# Mutating a helical minibinder against a DUF192 protein

A tryptophan in a loop marks one end of the binding site on the DUF192 domain-containing protein from an Armatimonadota bacterium. From there, the site runs across a phenylalanine to a short helix. All structures and binding effects described here are computed, not measured.

Target sequence: MSIVTDSGRMIAEQIHWARTPIGQLRGLIGRDFRLGEALLLPHCPQIHTAFLAYPIDVAFCSGSEQAGYRVLSIQTLTPWQVSRFVPGVTLAIEMRISSPLPSLEAGCVLILR

Starting 73-residue minibinder: SRLAELKEKYYKIFKKAAESSNKKAKKFGDAIGNRVFDILEIIEESGEDEELVDEMEEFLDMADEMLDKIIND

Backbone model:
Amino acid sequence: MSIVTDSGRMIAEQIHWARTPIGQLRGLIGRDFRLGEALLLPHCPQIHTAFLAYPIDVAFCSGSEQAGYRVLSIQTLTPWQVSRFVPGVTLAIEMRISSPLPSLEAGCVLILR
Amino acid sequence: SRLAELKEKYYKIFKKAAESSNKKAKKFGDAIGNRVFDILEIIEESGEDEELVDEMEEFLDMADEMLDKIIND
Repeated sequence: MSIVTDSGRMIAEQIHWARTPIGQLRGLIGRDFRLGEALLLPHCPQIHTAFLAYPIDVAFCSGSEQAGYRVLSIQTLTPWQVSRFVPGVTLAIEMRISSPLPSLEAGCVLILR
Repeated sequence: SRLAELKEKYYKIFKKAAESSNKKAKKFGDAIGNRVFDILEIIEESGEDEELVDEMEEFLDMADEMLDKIIND
């Protein structure tokens, strides 16, 4: 499974889900994600980076898998930070630093394919 | 009960973090302590859902190990 823009631009080549509160709390701690891998956190409006081994890019989105996810905010976090809270989030996307996420404009629509 | 064991692990880890002179250990406790407590309440309300208990146990064991590495160099 991958994440693309509505124009077909590749954002992530492989996705992983953190659907439980505990999985979301853990996030990428102790995981060695490669470039092109993304962690998807449903209904997670704020991210922490305690214990992370590397910086991450985060996209906070509204919408749904069926309708597409609209980017509300992009934040880049170094380890030992807490993101800004983003109201209205239905999905957060975490990727290792140097992802395509920071190049996205607010309002961009992302599709899971 | 398994929930009581999880709560004991939580209190042990949180106390160690709070009593440490290490700044990262204190940040860990401050950053996630309340969230872990809230999730333990969710587990209780679920009737100790086995998957939630297993996942929380794994998380707490990992956090304890990582905290020890920070504190002990």

The binder meets this site with helices 2 and 3. Each trial mutates the parent, the best design so far, and is compared with it.

## Trial 1: F28→A/M56→N

Binder F28 rests against target F51, and binder M56 against target I22. Replacing both is computed to be unfavorable. The variant has no reliable placement, perhaps because it gives up hydrophobic surface at both ends of the site.

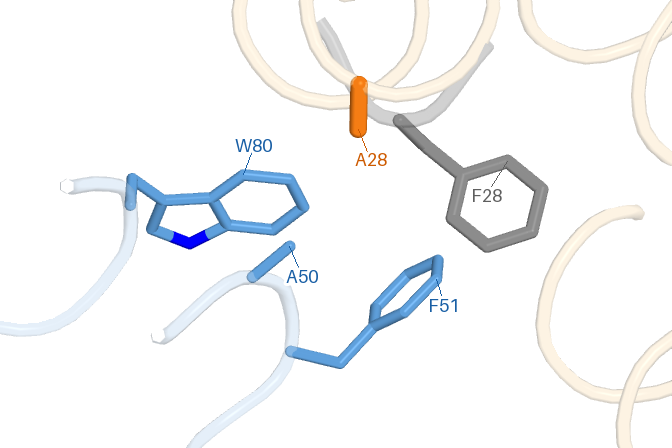
F28→A laid onto the parent's pose near target A50, F51 and W80, with the old side chain gray, the new orange and the target blue. The close-ups each come from a single predicted structure, whose polar contacts are dashed; the text counts only contacts that most of the models share.

## Trial 2: M66→V

In helix 3, binder M66 touches target I29 and F51. With valine, predicted binding is reduced, and the binder's position becomes uncertain. A short, β-branched side chain probably suits this helical position poorly.

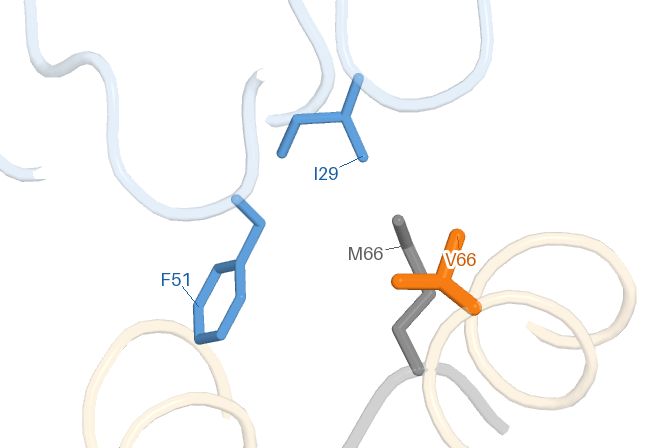
M66→V beside target I29 and F51.

## Trial 3: K24→L/K27→R

Binder K24 lies against target W80, which binder K27 only grazes. Predicted binding is essentially unchanged, and the parent stays. The replacements make the same contacts, suggesting some tolerance at this edge.

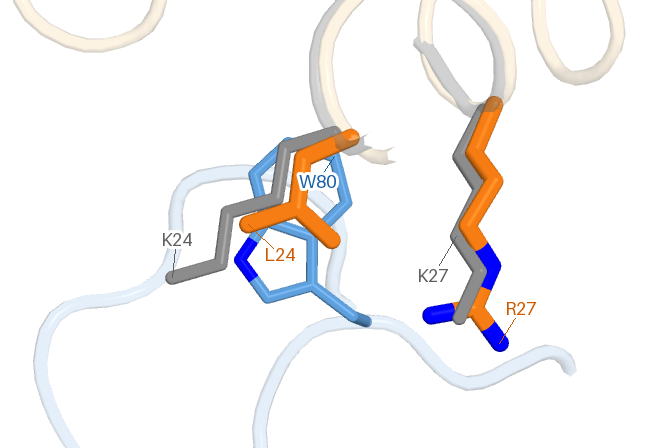
K24→L/K27→R beside target W80.

## Trial 4: A63→L

Binder A63 has no persistent contact with the target. The variant is expected to be a stronger binder and becomes the parent. L63 makes no persistent contact either, but others rearrange: binder I32 trades target H48 for F51, while binder I39 gains target L25. Leucine may act indirectly, by adjusting how the helices fit together.

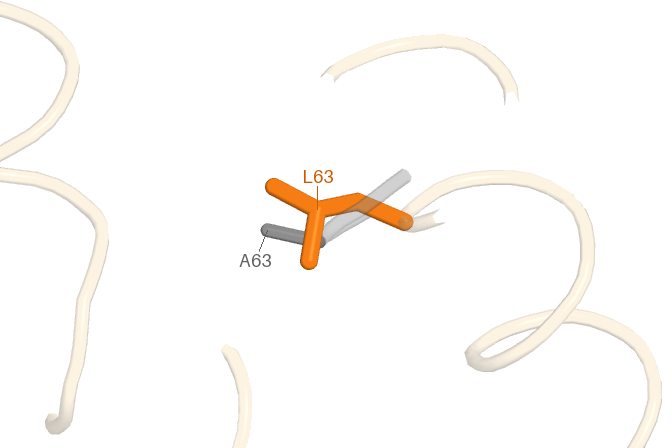
A63→L, with no target residue near enough to draw.

## Trial 5: K27→I/I42→P/E58→T

Binder K27 now contacts target W80, while binder I42 and E58 skim target P21 and R26, respectively. The predicted effect is strongly negative, and no dependable pose emerges. Proline disrupting helix 2 is a plausible cause, though the trial does not isolate it.

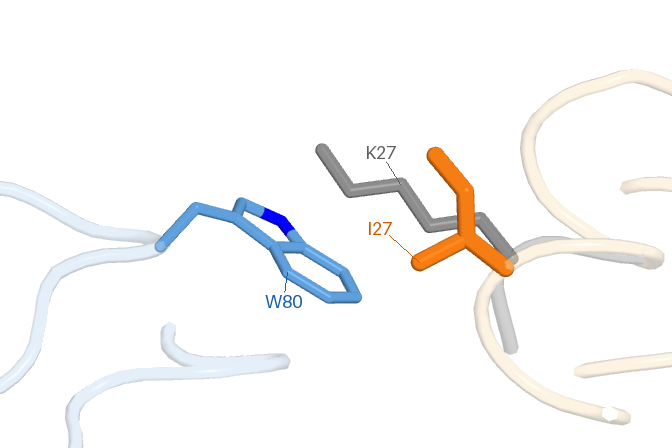
K27→I laid onto the parent's pose beside target W80.

## Trial 6: I39→Q/L52→E/E55→S

Binder I39 covers target P21, I22 and L25, and binder L52 touches target T20 and I22. Binder E55 hydrogen-bonds to target T20 and the G23 backbone. The variant is a much poorer predicted binder, with no settled placement. Together, the mutations probably strip away both nonpolar cover and polar anchoring at the target helix.

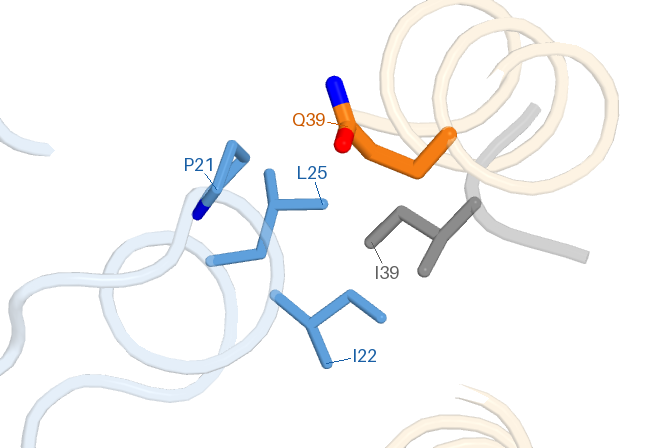
I39→Q beside target P21, I22 and L25.

## Trial 7: K27→F/E55→K

Binder K27 leans on target W80, and binder E55 bonds to target T20 and G23. Predicted binding is reduced. The pose shifts, with F27 reaching target A50, W80, Q81 and V82, while K55 merely brushes target I22. The added aromatic contact apparently fails to offset the lost hydrogen bonds and displacement.

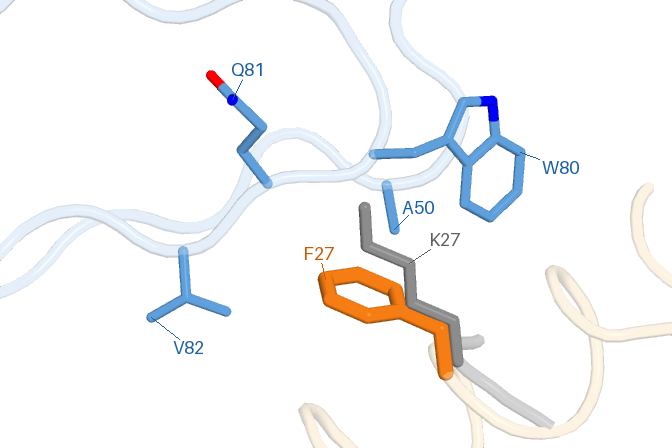
K27→F near target A50, W80, Q81 and V82, with the old binder laid onto the new pose.

## Trial 8: A31→I/M66→K

Binder A31 touches target F51, and binder M66 spans target I29 and F51. The pair is computed to be highly favorable and is carried forward. I31 reaches target H48, A50, W80 and V82, plausibly filling space that alanine leaves empty. K66 keeps methionine's partners, presumably through its hydrocarbon stem. The mutations' separate contributions are unresolved.

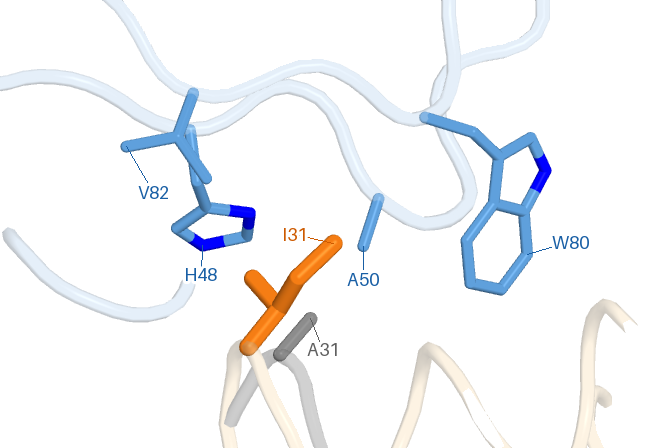
A31→I among target H48, A50, W80 and V82, with the old binder laid onto the new pose.

## Trial 9: I31→L/M62→Q

Binder I31 sits among target H48, A50, W80 and V82, while binder M62 lies against target R26 and I29. This variant is expected to be a weaker binder. L31 retains only V82, although Q62 hydrogen-bonds to R26 and the I29 backbone. Shape may matter at 31, since leucine differs from isoleucine only in branching.

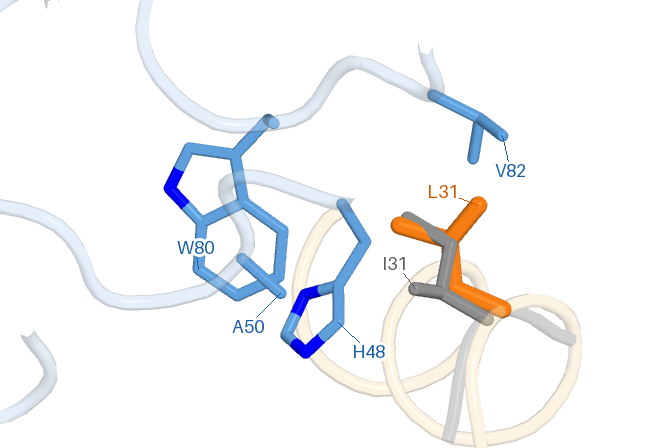
I31→L near target H48, A50, W80 and V82.

## Trial 10: M56→K/L63→V

Binder M56 contacts target I22, and in this parent binder L63 reaches target F51. Predicted binding is sharply reduced, leaving the pose uncertain. A charge beside I22, a shorter side chain between the binder helices, or both could be responsible.

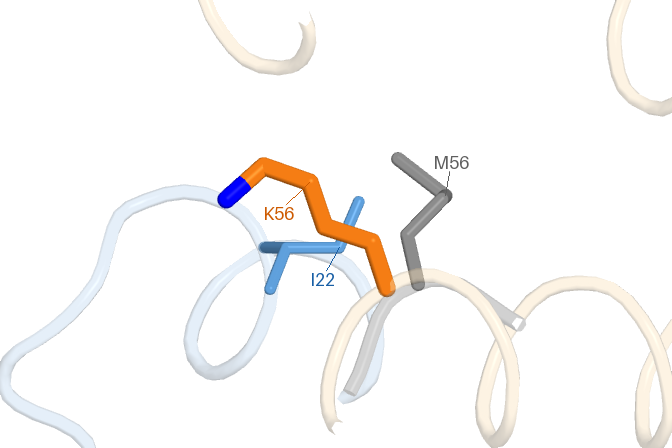
M56→K beside target I22.

## Trial 11: N34→G/K66→L

Binder N34 makes no lasting target contact, whereas binder K66 touches target I29 and F51. The predicted effect is about neutral, so the parent is retained. G34 stays clear of the target and L66 keeps only F51, suggesting that position 66 needs neither the charge nor the I29 contact.

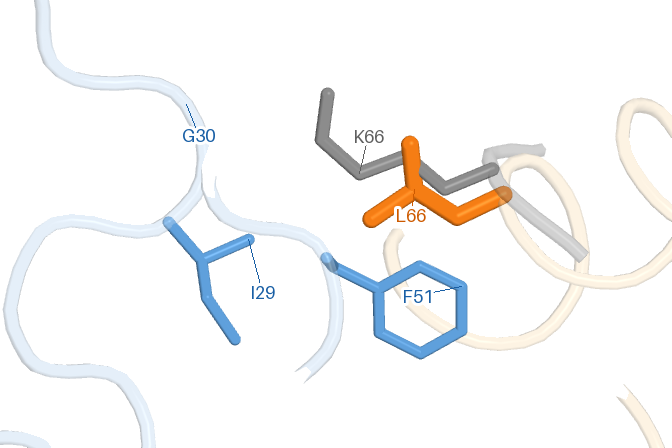
K66→L near target I29, G30 and F51.

## Trial 12: I32→M/I39→L/M62→L

Binder I32 meets target H48, A50 and F51. Binder I39 covers target P21, I22 and L25, and binder M62 touches target R26 and I29. Predicted binding is improved, and all three mutations enter the parent. M32 bridges target L25 and H48, both leucines keep their predecessors' partners, and binder K27 gains a hydrogen bond to the target W80 backbone. These conservative exchanges may refine the fit, but none can be credited alone.

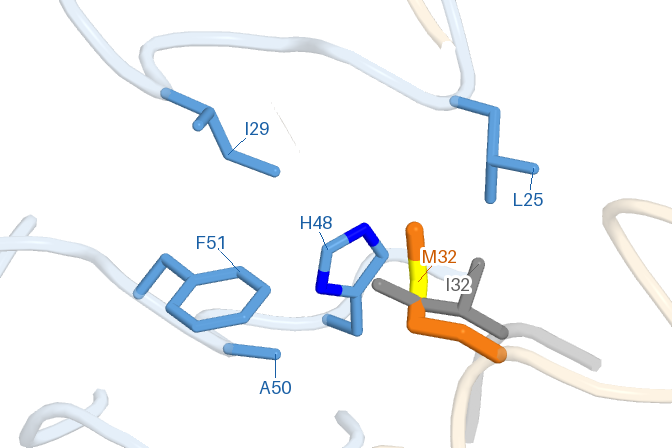
I32→M near target L25, I29, H48, A50 and F51.

## Trial 13: K66→V

Binder K66 again lies against target I29 and F51. Valine makes a much poorer predicted binder. It keeps only F51, while binder I31 loses target H48 and V82, and binder K24 loses target W80. Because leucine is tolerated without touching I29, valine's β-branching or shorter reach is the likelier problem, consistent with trial 2.

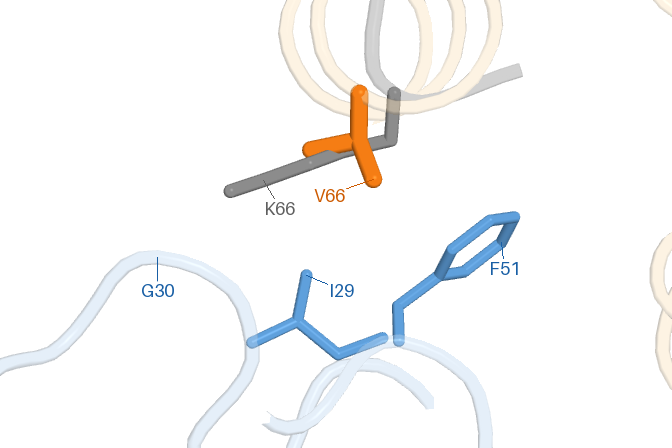
K66→V near target I29, G30 and F51.

## Trial 14: K27→E/I43→M

Binder K27 rests on target W80 and hydrogen-bonds to its backbone, while binder I43 grazes target I22. The change is computed to be very unfavorable. E27 still touches W80 but loses the bond, as a carboxylate cannot donate to a backbone carbonyl. M43 remains marginal, and binder I42 leaves target P21. These modest changes may not explain so large an effect.

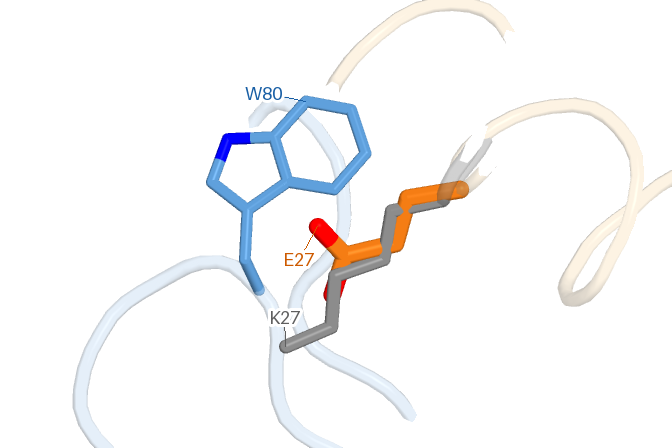
K27→E beside target W80.

## Trial 15: I31→T/M56→W

Binder I31 contacts target H48, A50, W80 and V82, and binder M56 touches target I22. The variant is expected to be a far weaker binder. The smaller, polar T31 makes no stable contact. W56 keeps I22, but binder L39 loses target I22 and L25, possibly through crowding by the large ring.

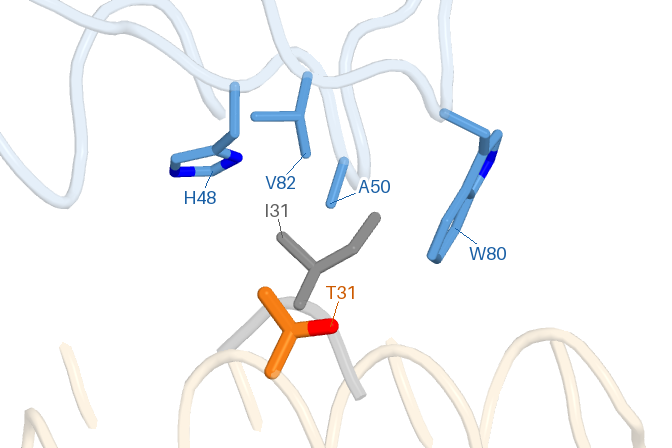
I31→T near target H48, A50, W80 and V82.

## Trial 16: L39→K/F59→Y/L63→F

Binder L39 and F59 share target I22 and L25, also reaching target P21 and R26, respectively. Binder L63 touches target F51. The predicted effect is strongly negative, with no trustworthy pose. Adding a charge, a hydroxyl and extra bulk probably disrupts this close hydrophobic fit.

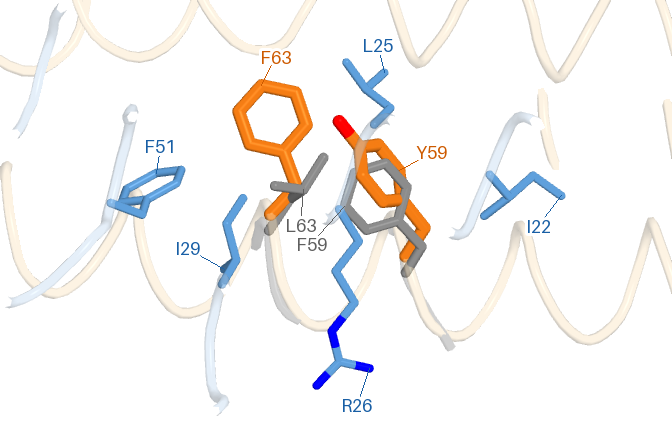
F59→Y/L63→F laid onto the parent's pose near target I22, L25, R26, I29 and F51.

## Trial 17: F28→D/E55→S

Binder F28 lies against target F51 and W80, and binder E55 bonds to target T20 and G23. Predicted binding is greatly reduced. D28 hydrogen-bonds to W80 and the F51 backbone, while S55 loses glutamate's bonds and touches only target I22. The new bonds may not repay the loss of aromatic packing and the old anchor.

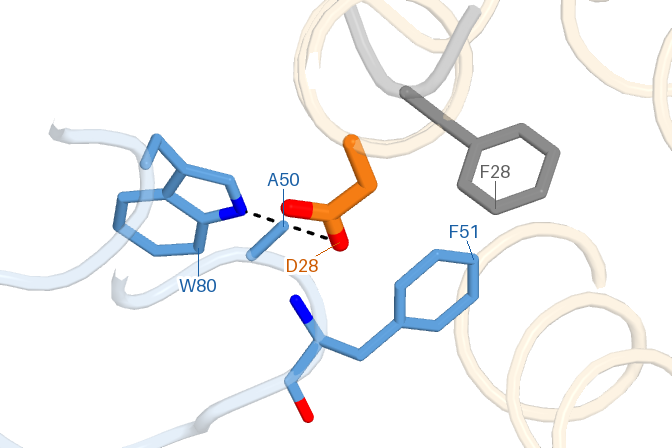
F28→D near target A50, F51 and W80.

## What the predictions favor

The best design comes from trial 12 and carries A31→I/I32→M/I39→L/M62→L/A63→L/M66→K. It is a far better predicted binder than the start, with a confidently modelled interface.

Final sequence: SRLAELKEKYYKIFKKAAESSNKKAKKFGDIMGNRVFDLLEIIEESGEDEELVDEMEEFLDLLDEKLDKIIND

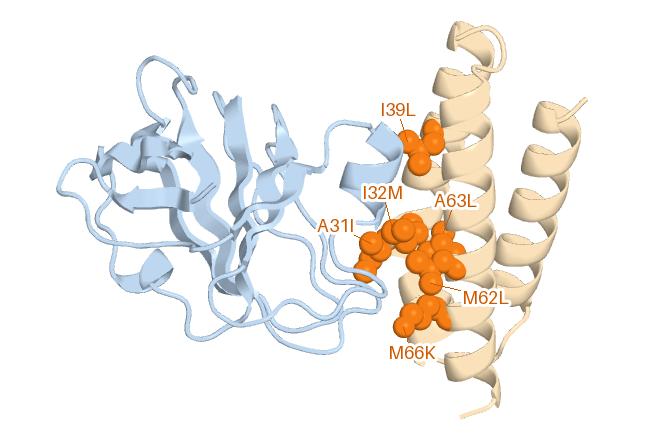
The final complex, with the target pale blue, the binder pale orange and mutated side chains as orange spheres.

Around target W80 and F51, the predictions favor aromatic F28 and snugly fitting I31 on the binder, supported by L63 and I70. Binder position 27 appears to suit a long, basic side chain, and position 66 accommodates methionine, lysine or leucine.

Along the target helix and nearby I29, they favor hydrophobic binder residues M32, L39, M56, F59 and L62, with binder E55 hydrogen-bonding to target T20 and G23.

The clearest thing to avoid is valine at binder position 66. The evidence against polar replacements at 28, 31, 39 and 56, replacing E55, acid at 27 and proline in helix 2 comes only from combined mutations. In these trials, new contacts do not ensure better predicted binding when existing ones are sacrificed.